Side-chain substitutions in a minibinder against a nuclear transport factor 2 family protein

The target was a nuclear transport factor 2 family protein from Pseudonocardiaceae.

Target sequence: MERFFLAMSRTWESCEMLEQDFLASDDATGTIVVLTHVRVRARATGRELEFPIVQTIAIRNELITEIHPFYWDTAAIADICANPAPTQHQSH

Starting binder sequence: SLRSEYAHAITKIATQRSMAKTFALMVDDEEIKEELEEIEEELIELMEEAIENINSEDEEELERIEERFFELAKQVFDIMWKHYNQ

In silico complex, binder last:
């Protein structure tokens, strides 16, 4: 759990939660699936992006035991972390 | 149904309460721990409000509860972000 926030803090200089939706829960496993929308600013470039993260959250005895993030558009994330904002237009 | 939407809200609140409780146990900073414990208490109260109204058919009350839930969820996230982003 601590590793989730540490990994995010190394990539992003800021991270704001915009919206959170609970998509599913499984009482037998204690697993909950959450969709969190964030706005981030990349440490490396200062560029901003908004994107969803799907998280699986494991709960045991009313305590969180695991959080696993799943990212949708890793190409967009990689782009804002590696490339400064384009001066005229962005071409691929 | 509205009753099932209230039940869903209760699940969300209980999950976020578990998150606040877990983080409070993990952090060493007493001020942060106290902030998280206060948020946990507010989530417990909000869960009780949702339970009290589960059969009420009050859609506006559910909307208020869900807005308050998001405020509290965001506070937990922001506290943990600041804690690890030092």

All structures and binding outcomes here were predicted by computer, not measured.

The first candidate was H8K, in the binder's first helix, where histidine lay against target F22 and hydrogen-bonded to its backbone. The substitution was predicted to be tolerated, with no real change, and the starting design remained the running best. Lysine made no lasting contact, which suggested that the histidine's interactions contributed little.

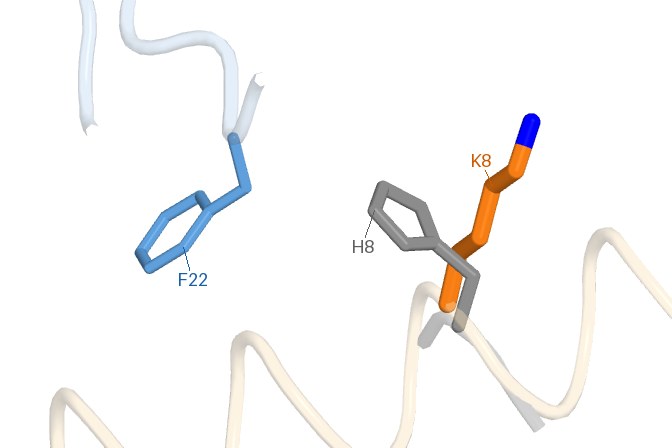
H8K beside target F22, with the old side chain in gray, the new one in orange and the target in blue. Throughout, dashed lines are the polar contacts of just the one model drawn; the text counts only contacts that most of the models share.

Next came Q16Y+M26K, also in the first helix. Binder Q16 had only grazed target Q20, while M26 rested on target M1 and E2. Predicted to be advantageous, the pair became the running best. Y16 hydrogen-bonded to target Q20 and lay against it and F22, and K26 formed a salt bridge with target E2. Either the broader aromatic contact or the charge pairing could have explained the gain.

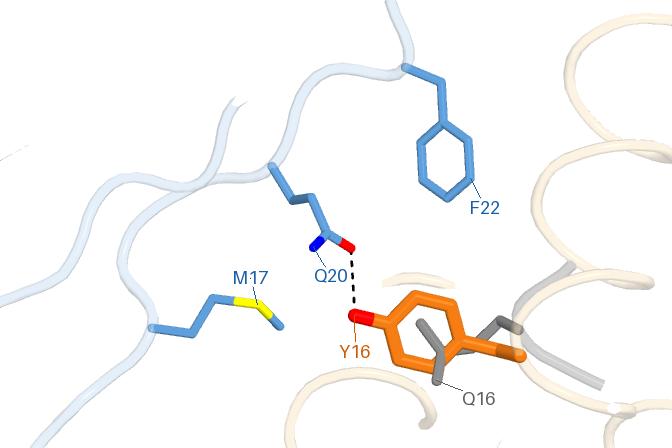
Q16Y with target M17, Q20 and F22.

R17T replaced a first-helix arginine that formed a salt bridge with E62, in a target loop. It was predicted to be damaging and was dropped. Threonine had no stable contact with the target, and binder S18 lost touch with target I59. A short, neutral side chain probably could not replace the reach and charge of arginine.

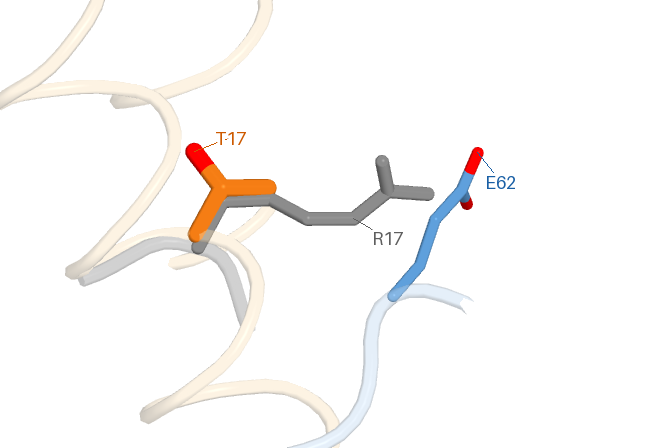
R17T with target E62.

T15Y changed a first-helix threonine that sat against F22, I32 and I59 on the target's strands. The prediction was that it was severely damaging, so T15 stayed. No reliable bound arrangement emerged, leaving no contacts to explain the result, although tyrosine may have been too bulky for this hydrophobic patch.

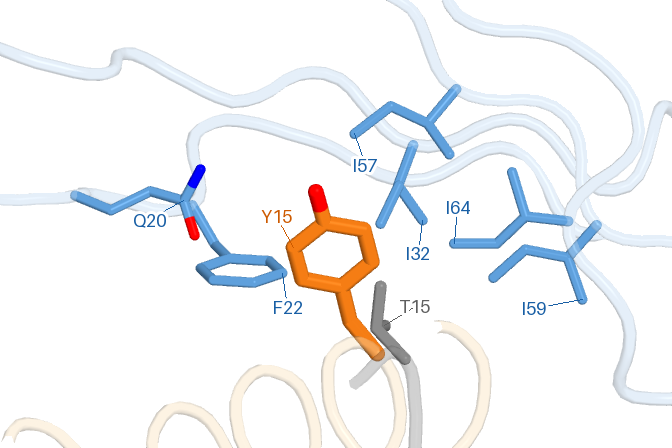
T15Y with target Q20, F22, I32, I57, I59 and I64.

In the binder's third helix, W81F altered a tryptophan that touched target M8, S9, W12, S14 and C15. This candidate was predicted to be advantageous and was carried forward. Phenylalanine kept all those neighbors and added target E13, while binder F69 regained a contact with target F22. The smaller ring apparently fitted better while still covering the site.

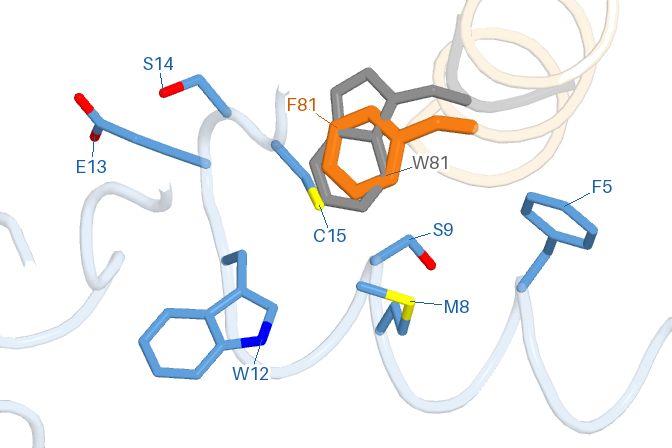
W81F with target F5, M8, S9 and W12 through C15.

K12Q exchanged a first-helix lysine that leaned on target F22. It was predicted to be damaging, and lysine was retained. Glutamine still touched target F22, binder H8 gained a hydrogen bond to that residue's backbone, and binder T15 reached target I57, so the contacts did not explain the loss.

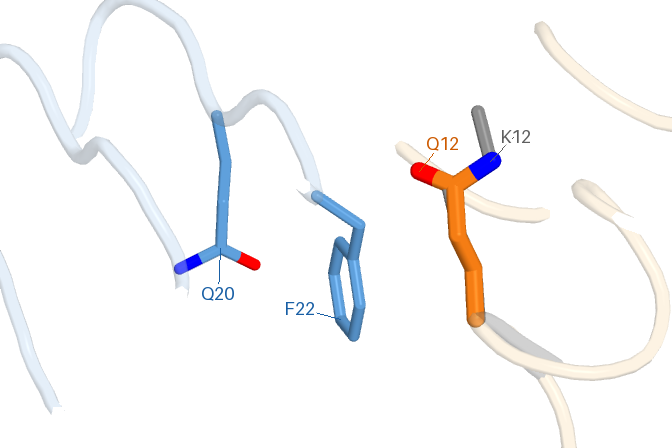
K12Q with target Q20 and F22.

F70Q+K74E+F81V ran along the third helix. Binder F70 had rested on target L18 and E19, K74 had brushed target M17, and F81 had covered target M8, S9 and W12 through C15. Together they were predicted to be severely damaging, and none was kept. Q70 and E74 had no persistent contacts, V81 touched only target F5, and binder F77 lost its contact with that residue. Removing two aromatic rings probably cost much of the helix's packing, but the blame could not be assigned to one substitution.

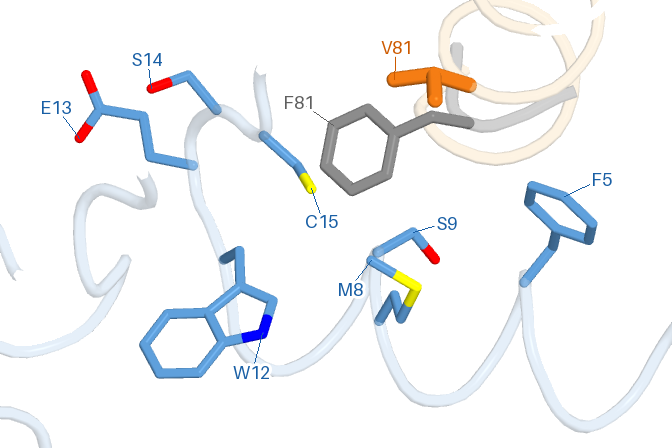
F81V with target F5, M8, S9 and W12 through C15.

S18Y+F23N+M80V involved both helices. Binder S18 had touched target I59 and I64 and hydrogen-bonded to the backbone of target E62. Binder F23 had met target M1 and F5, and M80 also lay on target F5. The combination was predicted to be advantageous and became the running best. Y18 lay across target I59, E62 and I64 without the hydrogen bond, N23 kept only target M1, and V80 still reached target F5. Elsewhere, binder M19 gained target I67, while the R17 salt bridge and the contact of binder L25 with target L63 disappeared. Tyrosine may have covered the isoleucines better, or the smaller residues may have eased crowding around target F5.

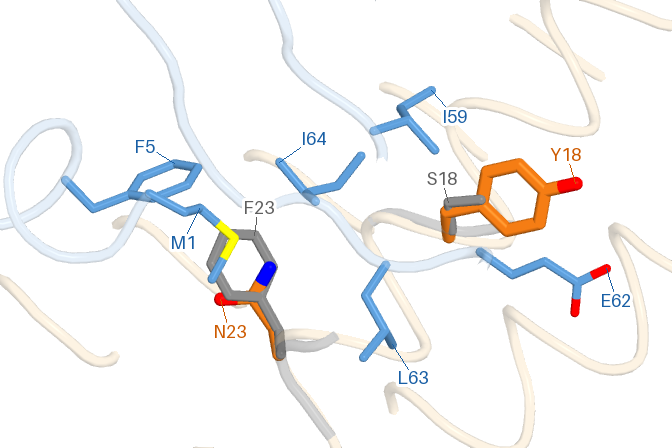
S18Y+F23N with target M1, F5, I59, E62, L63 and I64.

T15V+Y16N changed neighbors in the first helix. By then binder T15 touched target F22 and I57, and Y16 lay on target Q20 and F22, hydrogen-bonding to Q20. This pair was predicted to be advantageous, and both substitutions were kept. V15 met target I32 and I57, and N16 preserved the hydrogen bond. Binder T11 now reached target F22 and I32, and binder K12 reached target D21. Valine, similar in size to threonine but nonpolar, plausibly suited the isoleucines, though its effect was not separated from that of asparagine.

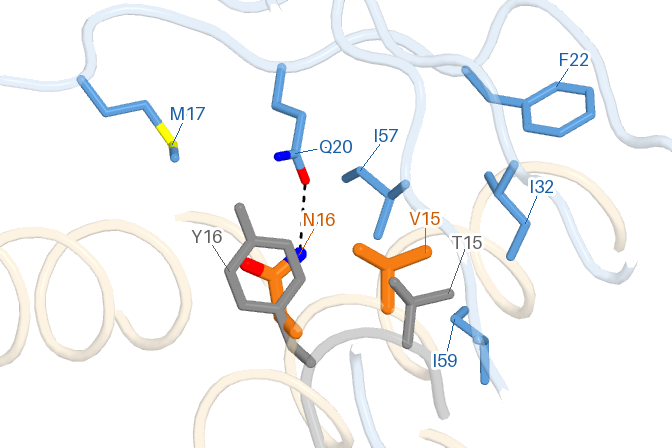
T15V+Y16N with target M17, Q20, F22, I32, I57 and I59.

T11S removed a methyl group from the first-helix threonine that now touched target F22 and I32. It was predicted to be tolerated but brought no gain, so the running best stood. Serine kept target F22 and lost I32, a contact that seemed dispensable.

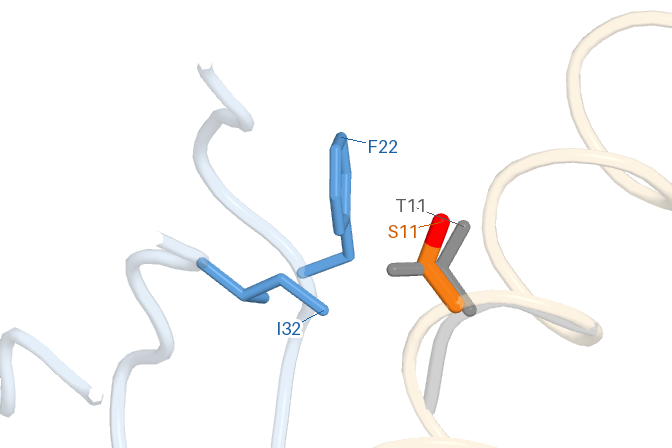
T11S with target F22 and I32.

F70L replaced the third-helix ring that lay along target strand residues M17, L18 and E19. Leucine was predicted to be advantageous and entered the running best. It touched only target E19, but binder A73 now met target M17, and binder K74 settled against target M17 and L18 while giving up a salt bridge to target E16. The smaller side chain may have let the neighboring part of the helix sit more snugly on the strand.

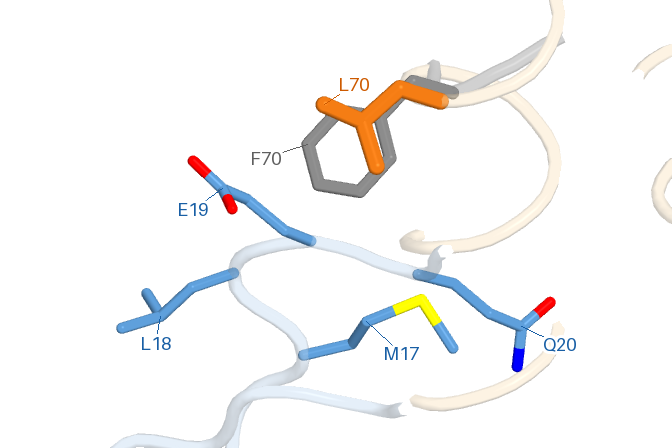
F70L with target M17, L18, E19 and Q20.

K12T+V15Y+Y18M returned to the first helix. Binder K12 had hydrogen-bonded to the backbone of target Q20 and touched D21 and F22, V15 had touched target I32, and Y18 had covered target I59, E62 and I64. The set was predicted to be severely damaging and was discarded. T12 touched only target Q20, without the hydrogen bond, and M18 kept the tyrosine's partners. Y15 pressed against target Q20, I32, V34, I57 and I64, while binder M19 lost target I67. Given the earlier T15Y result, those extra neighbors more likely reflected crowding than a good fit, although the other substitutions could have contributed.

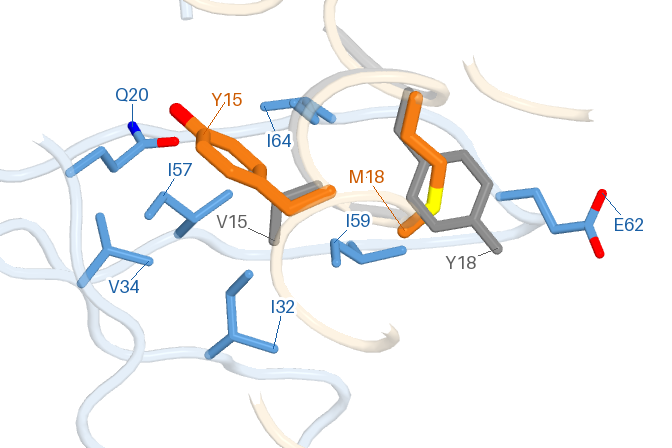
V15Y+Y18M with target Q20, I32, V34, I57, I59, E62 and I64.

K26M+L70F restored two starting residues. Binder K26 had touched target M1 and formed a salt bridge with E2, and L70 had touched target E19. The reversal was predicted to be damaging and was not adopted. M26 kept the same neighbors without the salt bridge. F70 again spanned target M17 through E19, while binder A73 lost target M17 and binder K74 lost target L18. Undoing F70L could have accounted for the loss, so the separate value of K26 stayed uncertain.

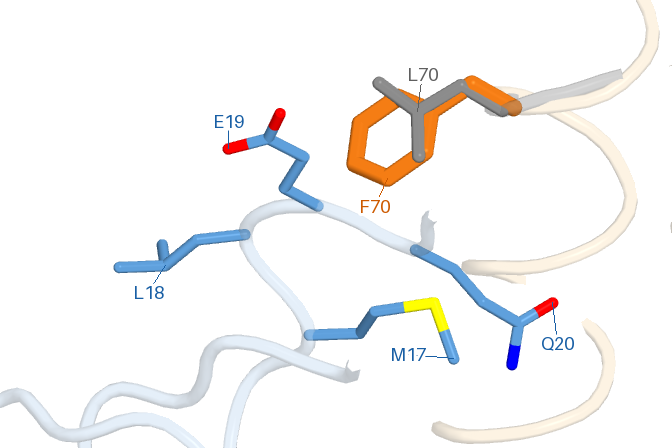
L70F with target M17, L18, E19 and Q20.

F77W enlarged a third-helix ring that contacted target F5, C15, E16 and M17. Tryptophan was predicted to be tolerated, about level with phenylalanine, and F77 stayed. W77 lost target F5, added target F4, T36 and V38, and hydrogen-bonded to the backbone of target C15. The site apparently had room for either ring, with the new interactions perhaps only offsetting what was lost.

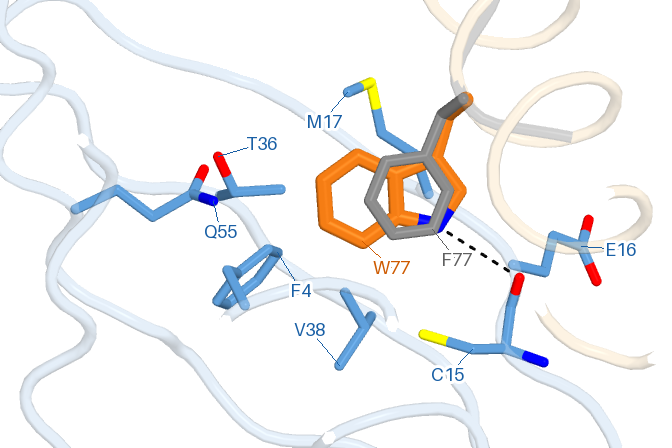
F77W with target F4, C15, E16, M17, T36, V38 and Q55.

H8M+T22W altered two first-helix positions. Binder H8 had lain on target F22, while T22 had touched target M1 and hydrogen-bonded to the backbone of target I64. Predicted to be severely damaging, the candidate was set aside. The new methionine still touched target F22, but W22 kept only target M1 and lost the hydrogen bond. Binder N23 and K26 both lost target M1, and K26 no longer rested against target E2. Since position 8 had accepted lysine, the likelier cause was tryptophan pushing this end of the helix away, though it was not tested alone.

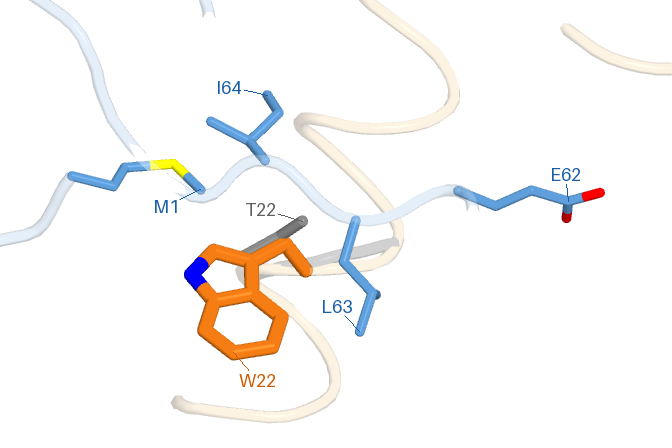
T22W with target M1, E62, L63 and I64.

K74E, now on its own, reversed the charge of the third-helix lysine lying against target M17 and L18. It was predicted to be damaging, and K74 remained. Glutamate lost that packing and put a negative charge near target E16. Repulsion and lost contact probably outweighed a new contact between binder L70 and target L18.

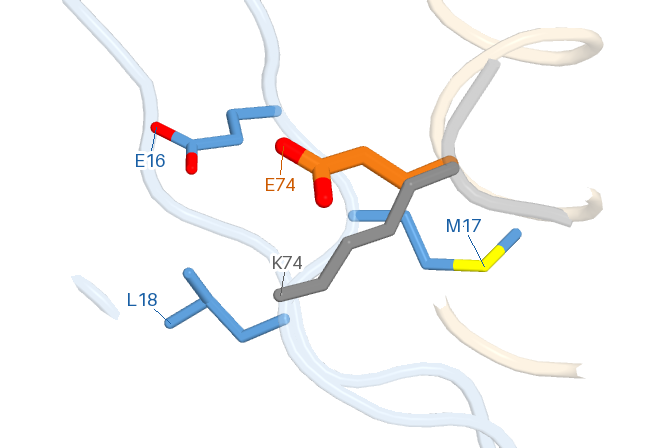
K74E with target E16, M17 and L18.

T11S was then tried in the running best that carried L70, where binder T11 still touched target F22 and I32. Again it was predicted to be tolerated, with no appreciable difference, and threonine was kept. Serine touched only target F22, supporting the inference that the methyl group mattered little.

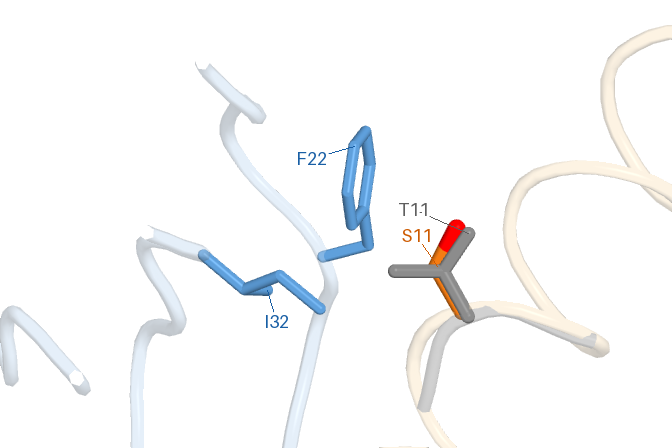
T11S with target F22 and I32.

The best design overall was the one produced by F70L. It carried T15V+Q16N+S18Y+F23N+M26K+F70L+M80V+W81F relative to the start, had a confidently modelled interface, and was predicted to bind far better than the starting design.

Final binder sequence: SLRSEYAHAITKIAVNRYMAKTNALKVDDEEIKEELEEIEEELIELMEEAIENINSEDEEELERIEERFLELAKQVFDIVFKHYNQ

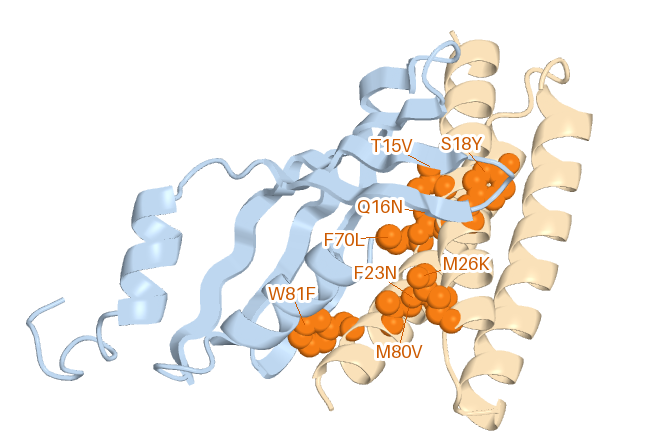
The whole final complex, with the target in pale blue, the binder in pale orange and the side chains that differ from the start as orange spheres.

The predictions favored a binder that laid its first and third helices on the target with side chains matched in size to each site. On the first helix, they favored small, nonpolar V15 against target I32, N16 hydrogen-bonding to target Q20, Y18 over target I59 and I64, N23 by target M1, and K26 beside target E2, although all of these arrived in combinations. They also favored keeping K12 near target F22, positively charged R17 opposite target E62, and probably small T22 with its hydrogen bond to the backbone of target I64.

On the third helix, the predictions preferred leucine to phenylalanine at 70 and lysine to glutamate at 74, along the target strand from E16 to E19. Either phenylalanine or tryptophan served at 77, and valine sufficed at 80 against target F5. At 81, beside target M8 and W12, phenylalanine was preferred to tryptophan.

Binder positions 8 and 11 appeared permissive. The changes to avoid, as predicted, were tyrosine at 15, glutamine at 12, threonine at 17 and a negative charge at 74, near target E16. Tryptophan at 22 and valine at 81 were also suspect, on the weaker evidence of combined substitutions.